# Substitutions in a minibinder against a Bacteroidota acyltransferase

Our target is an acyltransferase from Bacteroidota: MLNKILILAFKSIRELKYHIWPPITTLFTKILLKLNGAKFSSVHSSGIPVIHISRNGVFEAGKNFVLGNSRDSYVSGLQGKCKIEVRNGAVLRIGNSVGLTLTTIICHEQITIEDNVNIGVGVHVFDTDFHSLNHEFRRDSKLDRENKKTKPILIKNDVFIGAHSIILKGVTIGENSVIGAGSVVTKSIPANVIAAGNPCRVIRELI

We start from this 66-residue minibinder: SSDDELLKLFSEFFPEAAAAVLKIKAESDDDDDSDEGNEKIEEIFEKNVLGSPKFAEFLALVRALN

Computed backbone of the complex, before any changes:
């Protein structure tokens, strides 16, 4: 009798957590976004992401913005959180029906993600080199930061980015294209293709 | 909007938690890439909000907004 009661209590607690925790973490994520000055139409978050929007940074998201983080991302089995960083003067715009799972976005200039974009687990999107390519500037943290290169990224409608891919500065990914898992995208990808590899290259056209 | 009302209600129920989060964000600079600030924010949510005796009342009022 006691073991049966404990099992029923455990299963009841698990069902409450499964149905209650994502609404709570969504609530906290909304508060966190608002405190960071972000604008969004609607968001759902499983877990709480890492969000850093500088004073003059702009982050906007449309409808059905979905975030998956490891604390509540049992399906992935991976550890980590989404991370969204928007530097002072930078602009991150996310369209409608975009899902991020353990995705890192570092925006030092401009990143635009259009509608219905699917981003696989552990993808990184960086519009910055982070450091100057000049070794003399790298010796001084201020000169290094001031002389790093950035270039806008555009991920167009209906793009699918495979897990663990890296999207580098200045890349445009054309609509409907699929980026294979584990790719390093250093150059723009045309619309309606499958591309993969490091460096990422077009494999074939989609219909 | 209901999300602006949410922030207002949160700040009324948990003023110290809201102030602590805002302080962490105000003290960050552009070249700080540490996750330390966000770990502190999660701690604030877990200890000062979820652990508060007012949390159930807060949730009830949040549901009334929807």
């Amino acid at each position: 009798m006691l073991n049966k009661i404990l099992i029923l209590a455990f299963k009841s607690i698990r069902e409450l957590k499964y149905h209650i925790w994502p609404p709570i973490t969504t609530l906290f994520t909304k508060i966190l976004l608002k405190l960071n000055g972000a604008k969004f139409s609607s968001v759902h978050s499983s877990g709480i992401p890492v969000i850093h929007i500088s004073r003059n940074g702009v982050f906007e998201a449309g409808k059905n913005f979905v975030l998956g983080n490891s604390r509540d991302s049992y399906v992935s089995g991976l550890q980590g959180k989404c991370k969204i960083e928007v530097r002072n003067g930078a602009v991150l715009r996310i369209g409608n029906s975009v899902g991020l799972t353990l995705t890192t976005i570092i925006c030092h200039e401009q990143i635009t993600i259009e509608d219905n974009v699917n981003i696989g687990v552990g993808v990184h999107v960086f519009d910055t080199d982070f450091h100057s390519l000049n070794h003399e500037f790298r010796r001084d943290s201020k000169l290094d930061r001031e002389n790093k290169k950035t270039k806008p990224i555009l991920i167009k409608n209906d793009v699918f980015i495979g897990a663990h891919s890296i999207i580098l500065k200045g890349v445009t990914i054309g609509e409907n294209s699929v980026i294979g898992a584990g790719s390093v995208v250093t150059k723009s990808i045309p619309a309606n293709v499958i591309a993969a590899g490091n460096p990422c290259r077009v494999i074939r056209e989609l219909i | 909007s209901s999300d602006d009302e949410l922030l207002k209600l949160f700040s009324e129920f948990f003023p110290e938690a809201a102030a602590a989060v805002l302080k962490i964000k105000a003290e960050s600079d552009d070249d700080d890439d540490s996750d330390e600030g966000n770990e502190k924010i999660e701690e604030i949510f877990e200890k000062n909000v979820l652990g508060s005796p007012k949390f159930a009342e807060f949730l009830a009022l949040v549901r009334a907004l929807n």

Every structure here is predicted, and every verdict on binding comes from scoring its interface, with nothing measured.

## F to M at position 10 and F to L at position 45

Let's begin with two binder phenylalanines: F10 rests against the target's I31, and F45 against its F28. With both replaced, the design ranks lower than the start, which remains our incumbent. The prediction cannot place it reliably. The smaller side chains may cover this hydrophobic surface less well, though we cannot apportion the blame.

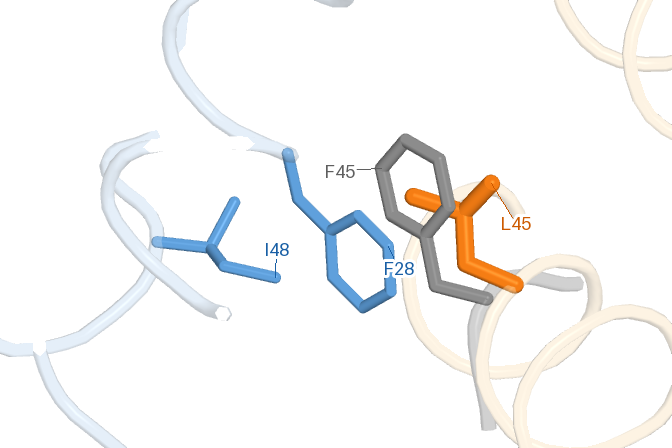
F to L at position 45, overlaid on the earlier pose, with the old side chain gray, the new one orange, and target F28 and I48 blue. In every panel, a dashed line is a polar contact in that particular model; the text follows the consensus of the predictions, so the two can differ.

## D to E at position 30

In the binder's loop, D30 touches the target's N88 and hydrogen bonds through its backbone to the target's R87. Glutamate keeps the charge and adds a methylene. Predicted affinity is lower, and no dependable binding mode emerges. Since glutamate could make the same backbone bond, the contacts leave this unexplained.

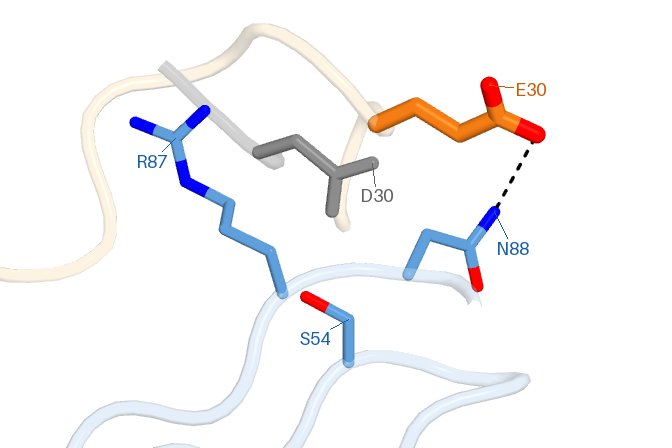
D to E at position 30, beside target S54, R87 and N88.

## L to K at position 22

L22, in the binder's second helix, lies against the target's L35. With lysine there, the design comes out behind in the prediction. Its placement is uncertain, but a charged side chain is plausibly a poor replacement in a contact between two leucines.

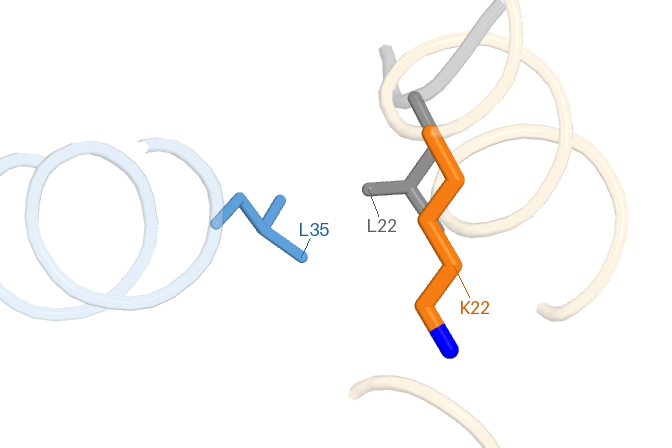
L to K at position 22, with target L35.

## F to D at position 45

Now the binder's third helix trades the ring that meets target F28 for a short acid. This design is inferior by the score, and the complex is too uncertain to read. Aspartate probably gives up nonpolar contact while bringing a charge that is costly to bury.

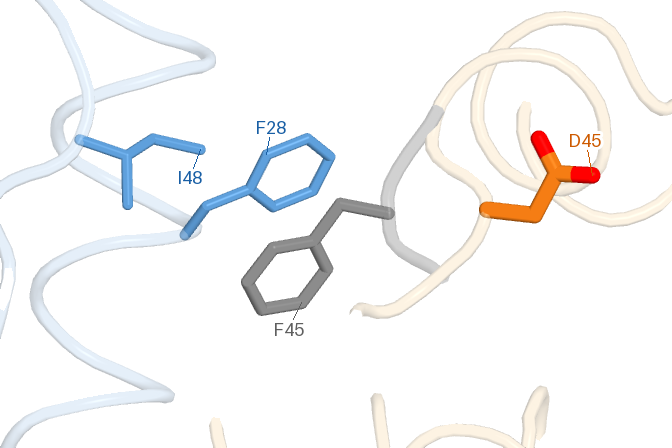
F to D at position 45, overlaid on the earlier pose, with target F28 and I48.

## E to M at position 46

Next door, the binder's E46 has no consistent contact with the target. With methionine, the design ranks higher and becomes the incumbent.

M46 settles against the target's W21, suggesting that a flexible, nonpolar side chain extends the hydrophobic interface. The loop's contacts shift too: binder D29 gains a salt bridge to target R55, while binder D30 loses its bond to target R87 and binder D31 lets go of target R145.

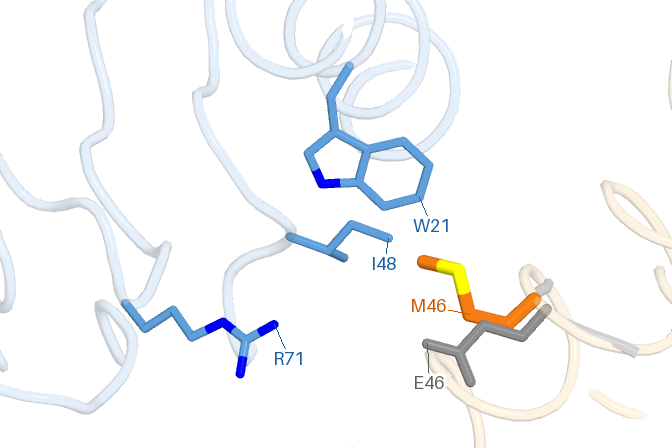
E to M at position 46, among target W21, I48 and R71.

## D to E at position 29

The binder's D29 now touches and hydrogen bonds to target S54, besides pairing with target R55. Lengthen it to glutamate, and predicted affinity is about the same, so the incumbent stays. E29 leans on both residues and bonds to the backbone of R55, without the salt bridge. The exchange seems roughly even.

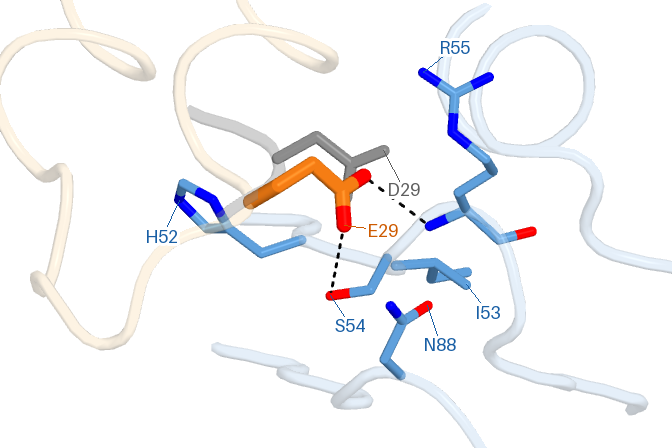
D to E at position 29, with target H52, I53, S54, R55 and N88.

## D to Q at position 35

D35, in the binder's third helix, pairs with target K83 in the starting design but has no regular partner in the incumbent. Glutamine ranks about level and is not kept. It finds no lasting partner either, although binder S28 picks up target H52. This charge appears dispensable here.

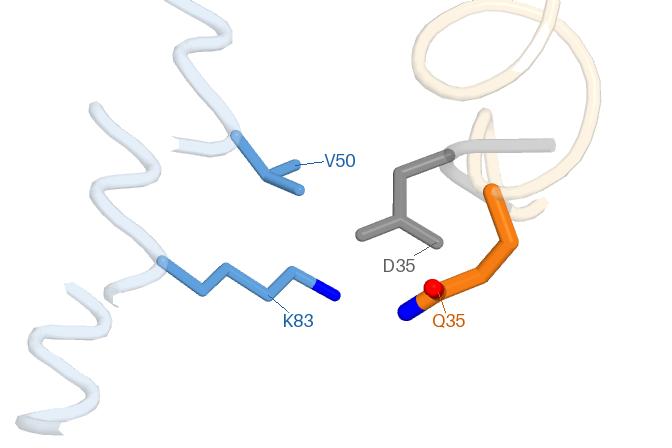
D to Q at position 35, near target V50 and K83.

## D to N at position 3

Over in the binder's first helix, D3 sits against the target's F40. Asparagine offers nearly the same shape without the charge. The design is superior by the score, and we carry it forward.

N3 touches target K34 and F40 and hydrogen bonds to the F40 backbone. Its amide can donate a hydrogen bond, which a carboxylate cannot, and that may be the advantage. Elsewhere, binder N38 reaches target K81 and binder M46 reaches target F28, while the salt bridge from binder D29 disappears.

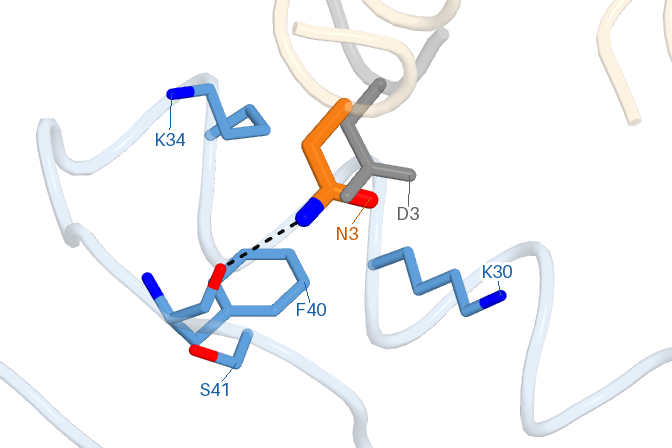
D to N at position 3, with target K30, K34, F40 and S41.

## S to V at position 34

The binder's loop residue S34 only grazes target K83. With valine, the prediction is essentially a tie, and serine stays. Yet V34 contacts target H52, K83 and E85, and binder K25 and D30 gain hydrogen bonds, while binder N38 loses target K81. So a busier interface need not mean higher predicted affinity.

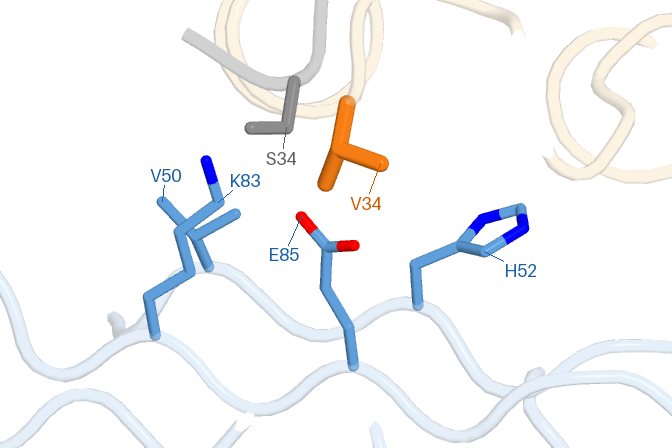
S to V at position 34, among target V50, H52, K83 and E85.

## D to E at position 29 and V to S at position 62

Both binder residues are now marginal: D29 brushes target H52 and S54, and V62, in the fourth helix, just reaches target L27. Together, the substitutions are expected to enhance affinity, and both enter the incumbent.

E29 rests on target S54 and bonds to the backbone of target R55, while S62 remains peripheral. Binder D35 pairs with target K83 and binder F58 meets target L27, though binder N38 loses target K81. We cannot credit either substitution: E29 alone is neutral in an earlier background, and we have no design isolating S62.

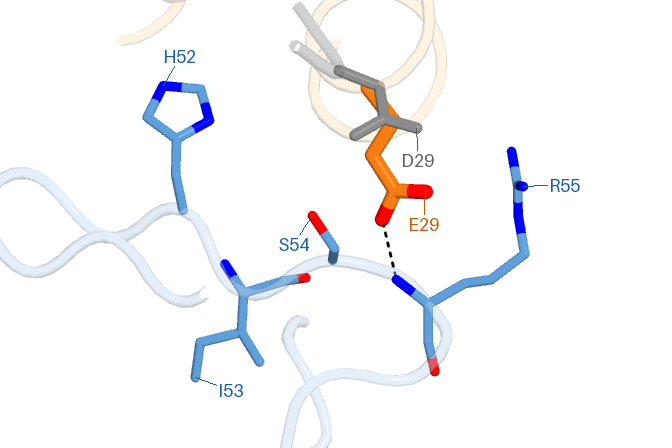
D to E at position 29, alongside target H52, I53, S54 and R55.

## F to Y at position 45

The incumbent's F45 nestles among the target's F28, I31 and L32. Tyrosine adds just a hydroxyl. Predicted affinity is far lower, and the binder has no trustworthy placement. Presumably this hydrophobic site lacks either the room or a hydrogen bonding partner for that hydroxyl.

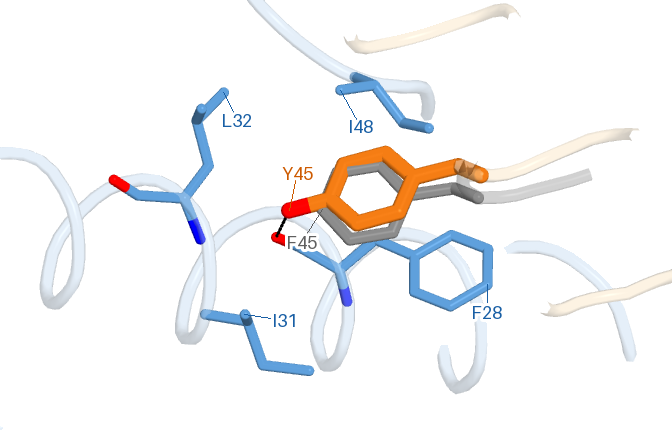
F to Y at position 45, with target F28, I31, L32 and I48.

## F to L at position 45

What about leucine, on its own this time, in place of the ring that touches target F28, I31 and L32? The design ranks lower.

L45 keeps F28 and I31 but misses L32, so it probably underfills the site. Binder N3 also loses its bond to target S41. New contacts, including salt bridges from binder D30 and D32 to target R55 and R87 respectively, do not make up the difference.

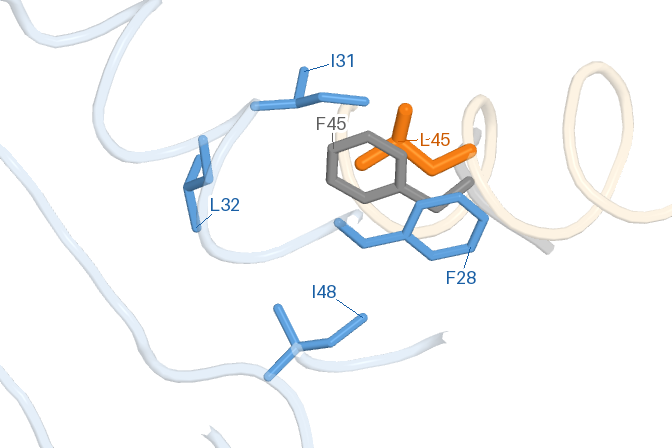
F to L at position 45, with target F28, I31, L32 and I48.

## N to D at position 3

The binder's N3 currently touches target K34 and F40 and bonds to the backbones of target F40 and S41. Restore aspartate, and the design comes out far behind in the prediction.

D3 still touches F40 and forms a salt bridge with target K30, but both backbone bonds vanish. Farther away, binder L50 loses target F28 and binder D32 pairs with target R87. The reversal supports the idea that the amide's hydrogen bonds matter more here than charge pairing.

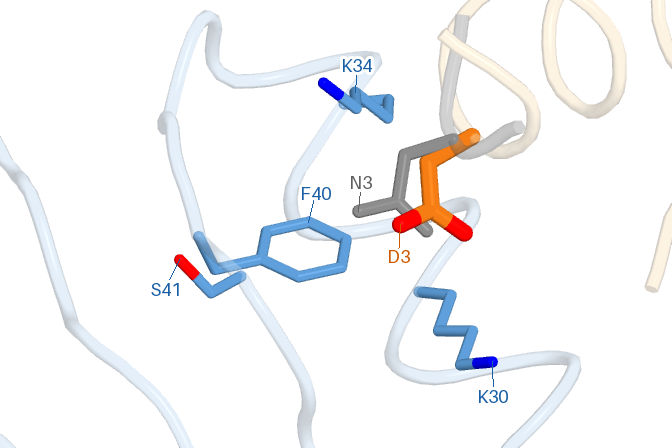
N to D at position 3, beside target K30, K34, F40 and S41.

## F to L at position 10 and E to A at position 29

Binder F10 lies on target I31, while binder E29 touches target S54 and bonds to the backbone of target R55. Shrinking both is expected to reduce affinity, so neither substitution is kept.

L10 still meets I31, and A29 bonds to R55 backbone to backbone. Despite some gains elsewhere, binder N3 loses its hold on target F40 and S41. A shifted first helix could be responsible, but we cannot separate the two substitutions.

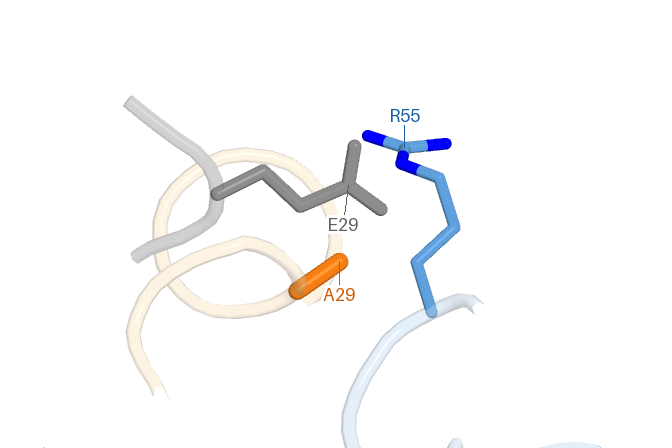
E to A at position 29, with the old binder overlaid on the new pose beside target R55.

## F to I at position 10

Here only the binder's F10, the partner of target I31, changes. Isoleucine is far inferior by the score, and no reliable complex emerges. Being hydrophobic is evidently not enough. The ring's shape may matter, and isoleucine's branching near the backbone may also suit the helix poorly.

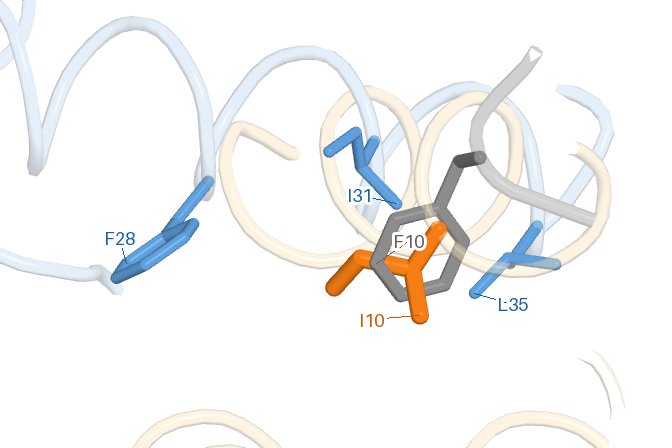
F to I at position 10, overlaid on the earlier pose, with target F28, I31 and L35.

## L to R at position 59

L59, in the binder's fourth helix, makes only glancing contact with target L27. With arginine, predicted affinity is higher, and this becomes the incumbent.

R59 merely skims target P23, I24 and L27. Binder F55 gains contact with target L27, while binder D35 loses its salt bridge. Arginine may suit a partly exposed rim, but its own contacts do not explain the gain.

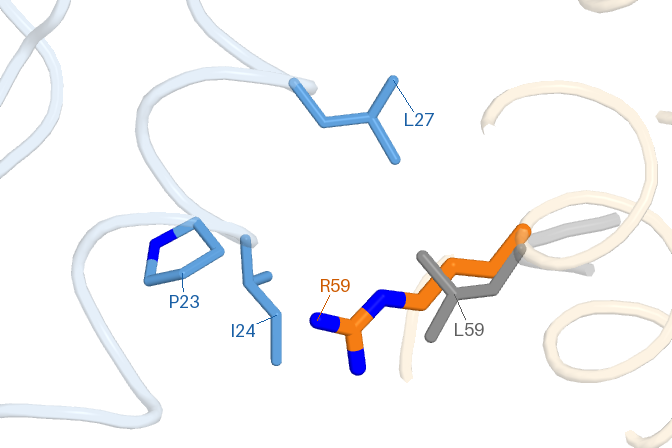
L to R at position 59, near target P23, I24 and L27.

## The substitutions carried forward

That last design is our best, and it ranks far higher than the start. It carries D to N at position 3, D to E at position 29, E to M at position 46, L to R at position 59 and V to S at position 62.

Here is its sequence: SSNDELLKLFSEFFPEAAAAVLKIKAESEDDDDSDEGNEKIEEIFMKNVLGSPKFAEFRALSRALN

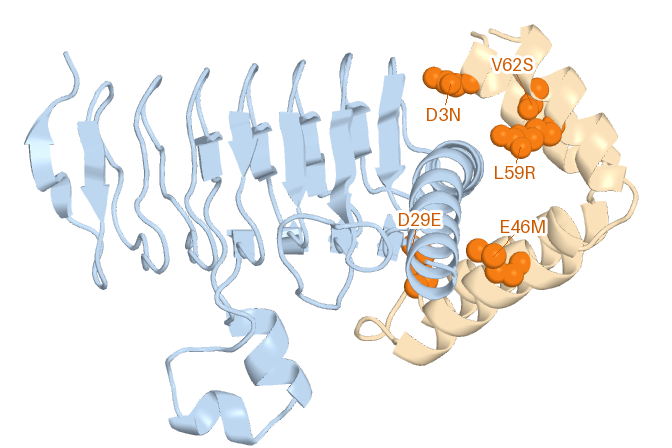
The final complex, with the target pale blue, the binder pale orange, and side chains that differ from the start as orange spheres.

So what does this target want? The predictions favor broad nonpolar coverage of its helical surface from W21 to L35, supplied by binder L6, L7, F10, V21, L22, F45, M46, V49, L50, F55 and F58. They prefer phenylalanine at binder positions 10 and 45, leucine over lysine at 22, and methionine over glutamate at 46.

Around that patch, they favor a neutral amide at binder position 3, bonding to the backbone of target F40 and S41, and arginine at binder position 59. Binder D4, D33 and E42 pair with target K34, K83 and K81 respectively, though no substitution tests them. Binder E29 and S62 are supported only as a pair, and positions 34 and 35 tolerate the substitutions tried.

The predictions argue against shrinking either key phenylalanine, putting a charge or hydroxyl into the heart of the hydrophobic patch, lengthening binder D30, or trading the hydrogen bonds of binder N3 for a salt bridge.